Scientist: The target is a DinB superfamily protein from Planctomycetota: MPKLRRLKLESLDQVIDEVTRLRDHPYSRGGQWNLSQLCEHLTGTMRIGLDGSVKPFPWLLRATLGNLMFWLFASRVVRGVNGMKTLPQLEPAPSEADDPEAIERCLSTLREARDRREPLPPYPFTTSITNDRWRQMMVVHSQHHLEFLKPIAG

The starting minibinder is: SEEDEAEDLMYDLLQLHKPLASKDGVDVEKNPAMLFMQDQLGNTNLSPEEAAEAERRRARRAARRQ

In silico complex, binder last:
Amino acid sequence: MPKLRRLKLESLDQVIDEVTRLRDHPYSRGGQWNLSQLCEHLTGTMRIGLDGSVKPFPWLLRATLGNLMFWLFASRVVRGVNGMKTLPQLEPAPSEADDPEAIERCLSTLREARDRREPLPPYPFTTSITNDRWRQMMVVHSQHHLEFLKPIAG
Amino acid sequence: SEEDEAEDLMYDLLQLHKPLASKDGVDVEKNPAMLFMQDQLGNTNLSPEEAAEAERRRARRAARRQ
């Protein structure tokens, strides 16, 4: 496991700032994704929350097991489970160079998520998600992925 | 270590969804809610070697629990 940098992002504004920093400066990567691939992934995950496009688990499962897991992750008790599969639509296309449009779409989606005031649709694995709790989940999720990219001085 | 124990706990909680969600007759490994939850709570940006090591670690753990 390569040594990843450690971040503590506390708001979507801080996530926006970090994506912007990586856009504007050289960086190295400890994982397989470049910045634009990471941005495609973050955009897709936020869109699912904003649009409610994934059918949720049954209510009882979300209200019990899902809520426990949500709390453990959102409070940063757990850093994530290595080697898990994801939705095919969340897997970014292969890329050797950053795509500025993917980065700008991600920044636009982050601002939408930050500013959203309407209640969210039902979330796939947890109940009672408020906009603030969802934004916290997005901050933690984004931070996790951003830790794979290190700015290079010079 | 504490990080390994926390990861193992989360992995076990993820696996608990499989029997509970599969009652619909849908393959749980293709269930979109399952895959999305794994994405949100998982580390999906690992190299193939790191992902394989995670699988080997879990396999050794499962063997000891038999």

All structures and binding effects here are predicted, not measured.

What happens to affinity with binder glutamine 40 to lysine and asparagine 43 to methionine? Gln40, in helix 2, hydrogen-bonds to target Tyr123; Asn43, in the following loop, to target Asn82 and His144.

Colleague: Predicted affinity falls sharply. No reliable binding pose emerges, perhaps because neither replacement reproduces those amide hydrogen bonds.

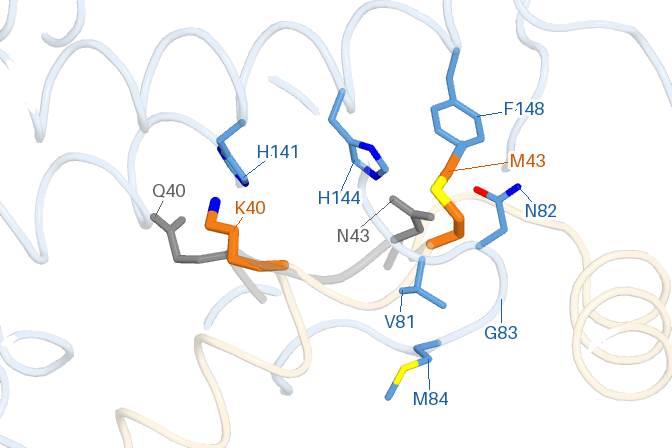
Glutamine 40 to lysine and asparagine 43 to methionine near target Asn82, His141 and His144, with old side chains gray, new ones orange and target residues blue. Each close-up shows one of several predicted models, with close polar atoms joined by dashes; some don't hold up in repeat predictions, and the text doesn't count them.

Scientist: Does asparagine 43 to tryptophan, with proline 48 to histidine, reduce affinity? Pro48, in helix 3, grazes target Gln32.

Colleague: Yes, modelled affinity drops. Trp43 reaches target Met1, Leu4 and Phe148 but loses the Asn82 hydrogen bond, and His48 makes no lasting contact. Extra bulk may not compensate for lost polar pairing.

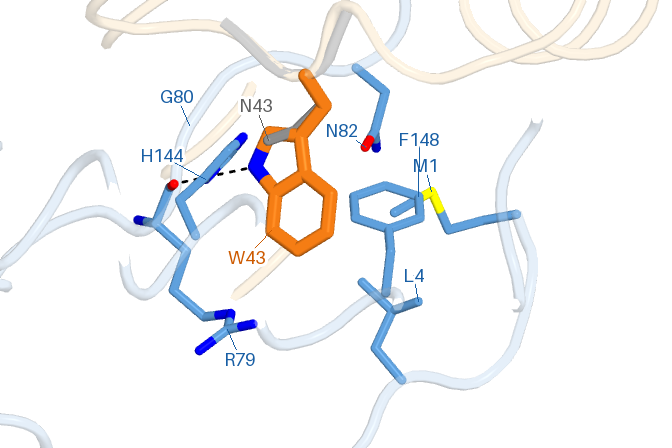
Asparagine 43 to tryptophan among target Met1, Asn82, His144 and Phe148.

Scientist: In helix 2, Ala33 touches target Phe57, and Phe36 nestles among target Ile48, Leu87 and Phe125. Is alanine 33 to tyrosine with phenylalanine 36 to methionine better, worse or the same?

Colleague: Much worse, with no dependable pose predicted. Methionine may underfill the ring's pocket, or tyrosine may crowd its neighbors.

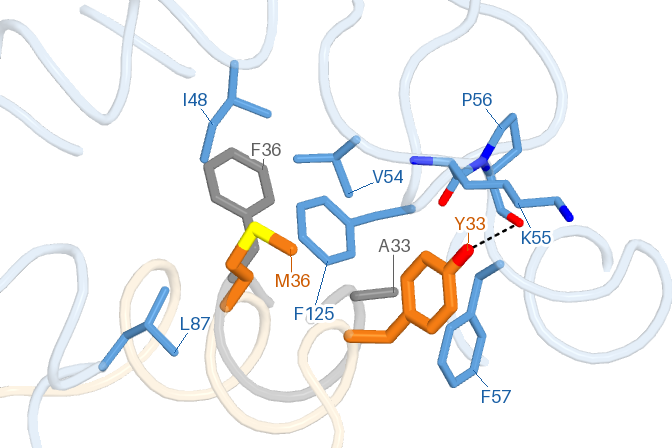
Phenylalanine 36 to methionine and alanine 33 to tyrosine near target Ile48, Phe57 and Phe125.

Scientist: Do leucine 16 to methionine and alanine 54 to valine improve binding? Leu16, in helix 1, contacts target Leu65; Ala54, in helix 3, target Asn82.

Colleague: No, predicted binding worsens. Met16 loses steady contact and Val54 only brushes Asn82, suggesting the original shapes fit better.

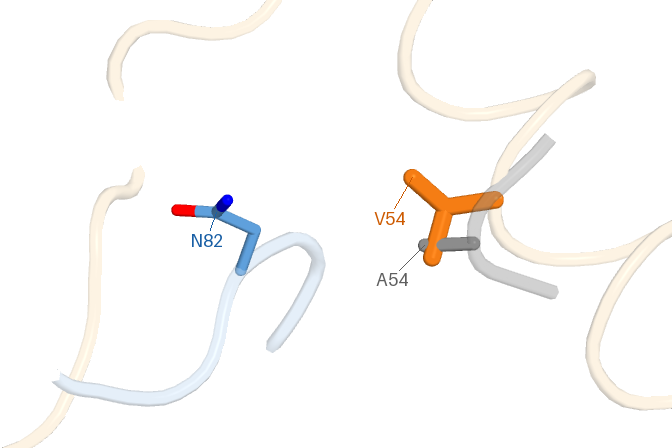
Alanine 54 to valine beside target Asn82.

Scientist: What happens with glutamate 7 to glutamine and arginine 58 to glutamate? From helices 1 and 3, both original residues hydrogen-bond to target Asn82's backbone.

Colleague: Computed affinity falls. Gln7 keeps its bond and adds another, but Glu58 disengages, plausibly because glutamate cannot donate a hydrogen bond as arginine does.

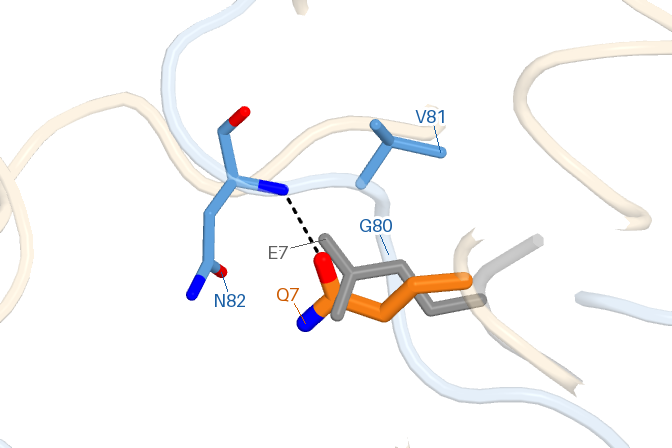
Glutamate 7 to glutamine beside target Val81 and Asn82.

Scientist: Do leucine 41 to threonine and leucine 46 to lysine reduce affinity? Leu41, ending helix 2, meets target Met69, Phe73 and Phe125; loop residue Leu46 meets target Met1 and Phe148.

Colleague: Yes, greatly, the predictions say, and no convincing pose remains. Both substitutions put polar groups against oily surfaces, a likely cost.

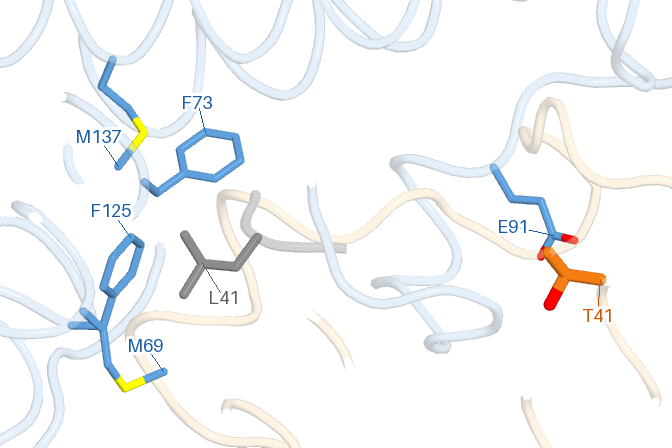
Leucine 41 to threonine, overlaid on the incumbent's pose, near target Met69, Phe73 and Phe125.

Scientist: How does valine 26 to isoleucine with glutamine 38 to glutamate compare? Loop residue Val26 has no steady partner; Gln38, in helix 2, touches target Met84 and hydrogen-bonds to target Lys85's backbone.

Colleague: Better, by prediction, so this variant becomes the incumbent. The longer Ile26 reaches target Phe57 and Pro58. Glu38 keeps the hydrogen bond and now rests against Lys85, which also gains a salt bridge from binder Glu29. Added packing and complementary charge may both help.

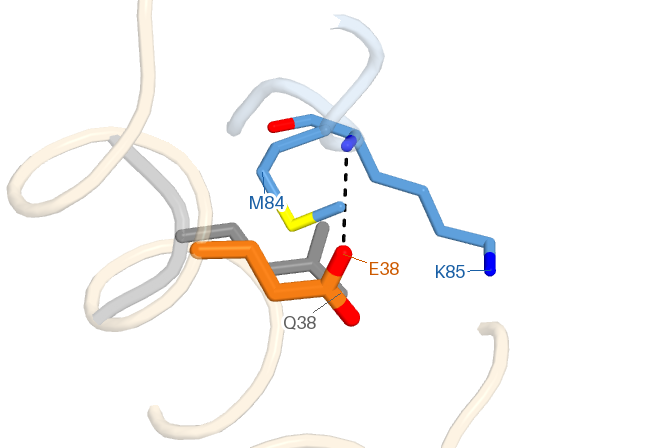
Glutamine 38 to glutamate beside target Met84 and Lys85.

Scientist: Do leucine 14 to asparagine and leucine 16 to tyrosine make it stick better? These helix 1 leucines touch target Met69 and Leu65, respectively.

Colleague: No, predicted binding is far worse, without a trustworthy pose. Asparagine probably suits this greasy face poorly, and tyrosine may be too large.

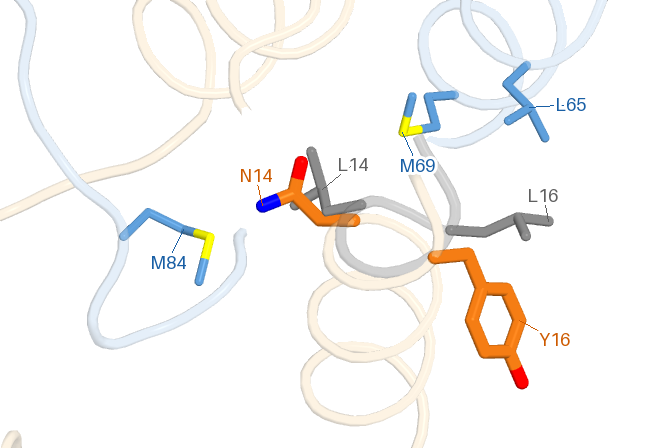
Leucine 14 to asparagine and leucine 16 to tyrosine, overlaid on the incumbent's pose, near target Leu65, Met69 and Met84.

Scientist: What about alanine 21 to methionine, with glutamate 38 to glutamine? Ala21, in helix 1, skims target Phe57 and Leu61, while Glu38 lies against target Lys85.

Colleague: Predicted affinity falls steeply. Met21 engages both residues, but binder Ile26 loses Phe57, and Gln38 stops packing against Lys85. Methionine may displace Ile26, compounding the lost charge.

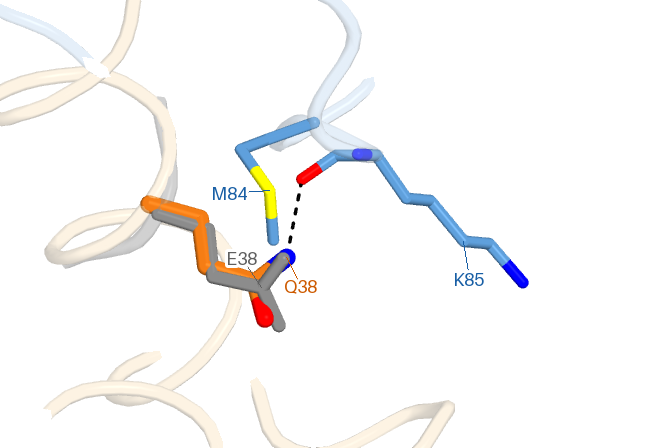
Glutamate 38 to glutamine beside target Met84 and Lys85.

Scientist: Do leucine 20 to histidine and serine 47 to alanine reduce affinity? Leu20, in helix 1, contacts target Leu61; loop residue Ser47 grazes target Gln32.

Colleague: Yes, computed affinity declines. Ala47 still only grazes Gln32, while His20 lets go of Leu61, perhaps being too polar for it.

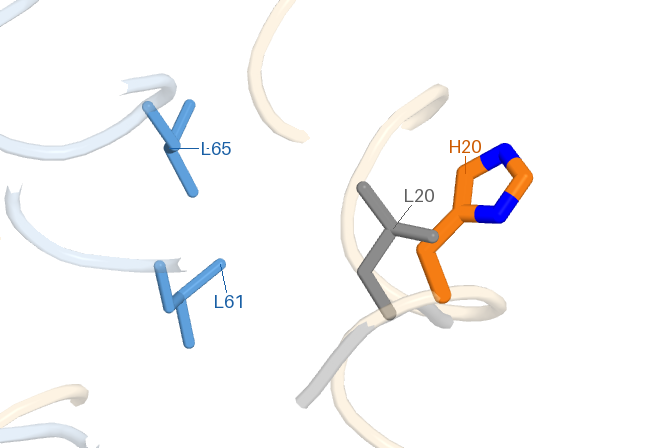
Leucine 20 to histidine near target Leu61 and Leu65.

Scientist: Is leucine 20 to tyrosine with asparagine 45 to serine better, worse or the same? Loop residue Asn45 hydrogen-bonds to the backbone of target Gln32 and Trp33.

Colleague: Far worse in the prediction, with no credible pose. Serine may be too short for those bonds, though Tyr20 could also contribute.

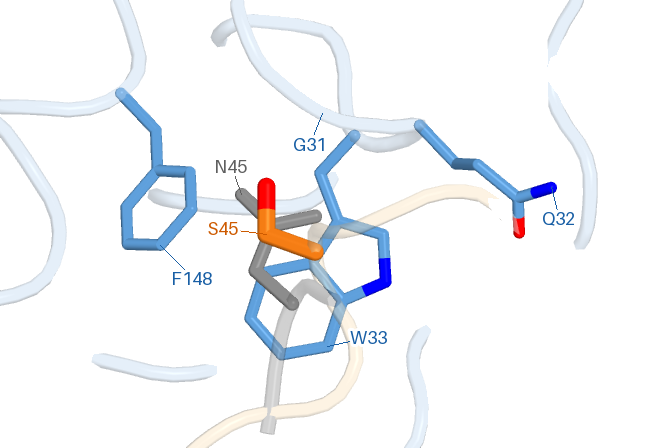
Asparagine 45 to serine near target Gln32, Trp33 and Phe148.

Scientist: Do leucine 9 to lysine, tyrosine 11 to arginine and leucine 13 to glutamate improve binding? In helix 1, Leu9 brushes target Leu72, Tyr11 touches target Val81 and Met84, and Leu13 target Leu68 and Met69.

Colleague: No, modelled binding is much worse, and no pose is convincing. Burying charges against this hydrophobic surface is probably costly.

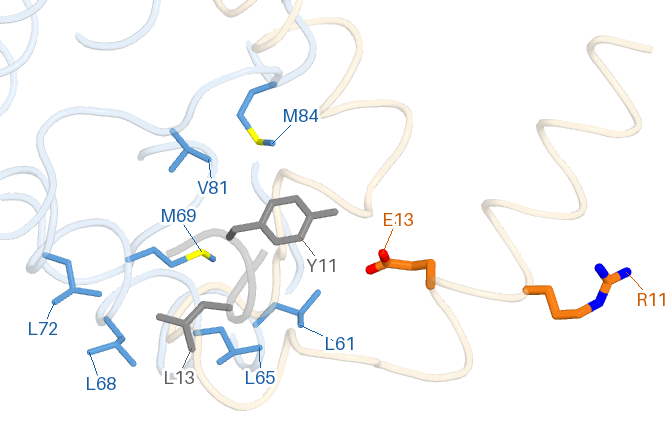
Leucine 13 to glutamate and tyrosine 11 to arginine, overlaid on the incumbent's pose, near target Leu68, Met69 and Met84.

Scientist: What happens with methionine 37 to isoleucine and glutamate 50 to serine? Met37, in helix 2, contacts target Phe57, Met69 and Phe125; Glu50, in helix 3, skims target Pro2.

Colleague: Predicted affinity holds about steady, so the incumbent stays. Ile37 keeps all three partners and Ser50 touches target Met1. Either hydrophobic side chain apparently serves at 37.

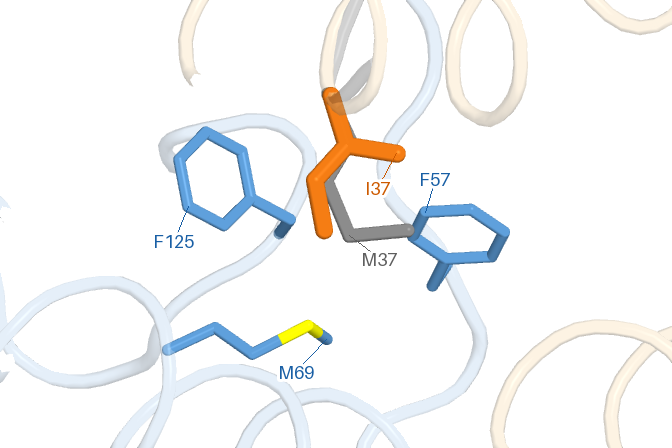
Methionine 37 to isoleucine among target Phe57, Met69 and Phe125.

Scientist: Do leucine 9 to phenylalanine, histidine 17 to phenylalanine and glutamate 55 to lysine reduce affinity? Leu9 brushes target Leu72; His17, also in helix 1, sits among target Phe57, Leu61, Leu65 and Met69; Glu55, in helix 3, lacks a steady partner.

Colleague: No, they raise predicted affinity, making this the incumbent. Phe9 settles against Leu72, Phe17 keeps histidine's neighbors, and Lys55 reaches target Gly83. Nonpolar rings plausibly suit this oily face, though no substitution can be credited alone.

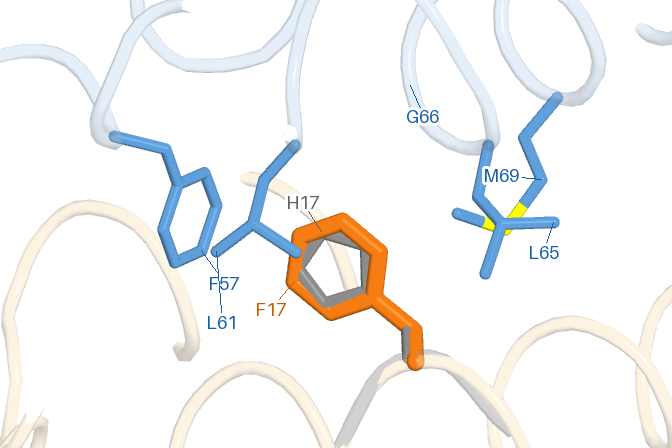
Histidine 17 to phenylalanine among target Phe57, Leu61, Leu65 and Met69.

Scientist: How do glutamate 3 to lysine, glutamate 38 to arginine and leucine 46 to proline compare? Glu3, in helix 1, forms a salt bridge with target Arg6; Glu38 meets target Lys85, and Leu46 target Met1, Pro2 and Phe148.

Colleague: Much worse, as modelled. Lys3 trades the bridge for a backbone hydrogen bond to target Arg76, Arg38 leaves Lys85, and Pro46 detaches. Charge repulsion and lost loop packing could both matter.

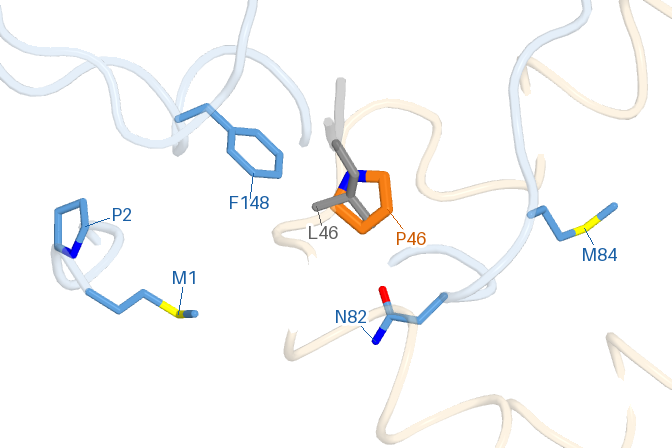
Leucine 46 to proline near target Met1, Pro2 and Phe148.

Scientist: Do isoleucine 26 to leucine, alanine 33 to isoleucine and alanine 54 to glutamate improve binding? Ile26 and Ala33 both touch target Phe57; Ala54 touches target Asn82.

Colleague: No, predicted binding is far worse. Ile33 adds target Lys55, Pro56 and Pro124, and Glu54 hydrogen-bonds to target Met1 and Asn82. However, Leu26 disengages and binder Glu29 loses its salt bridge. The larger residues may shift the fit, but contacts alone hardly explain so large a drop.

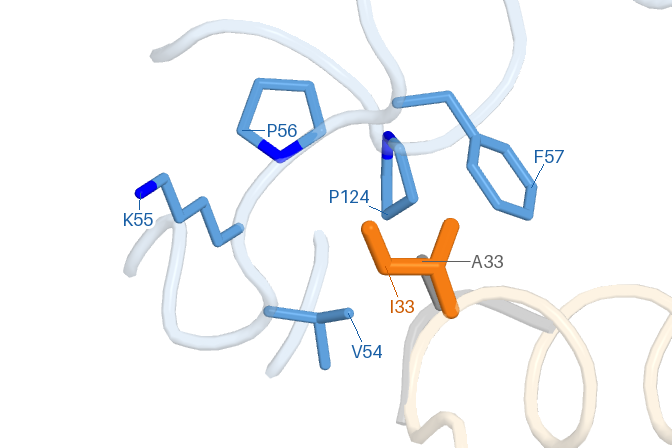
Alanine 33 to isoleucine near target Lys55, Pro56, Phe57 and Pro124.

Scientist: Which design is best overall?

Colleague: The incumbent, predicted to bind far better than the start, carries Phe9, Phe17, Ile26, Glu38 and Lys55: SEEDEAEDFMYDLLQLFKPLASKDGIDVEKNPAMLFMEDQLGNTNLSPEEAAEAKRRRARRAARRQ

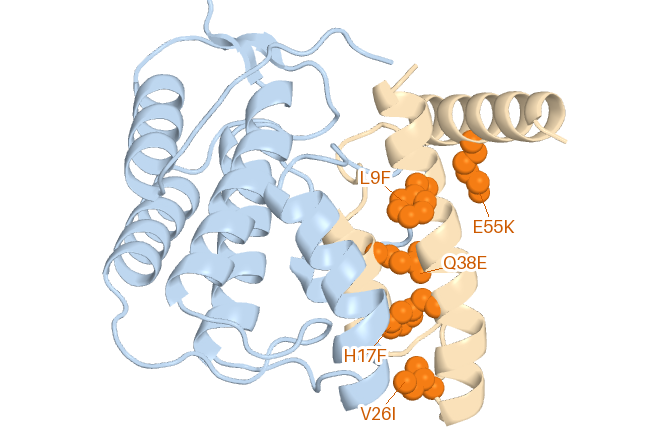
The final complex, with target pale blue, binder pale orange and side chains differing from the start as orange spheres.

Scientist: What does this target want from a binder?

Colleague: The predictions favor a hydrophobic helix 1 face, with phenylalanines at 9 and 17 and leucines at 13, 14 and 16, covering the target's Leu61 to Leu72 stretch. Binder Ile26 reaches target Phe57, while Phe36, methionine or isoleucine at 37, and Leu41 gather around target Phe125. Leu46 covers target Phe148.

They also favor amides at binder positions 40, 43 and 45 for hydrogen bonding, Arg58 by target Asn82, and glutamates at 3, 29 and 38 near target Arg6 and Lys85. Because substitutions came in groups, each preference is an inference. The predictions argue against polar or charged groups on the oily surfaces, reversing those acidic charges, and enlarging alanines 21, 33 and 54, even when that adds contacts.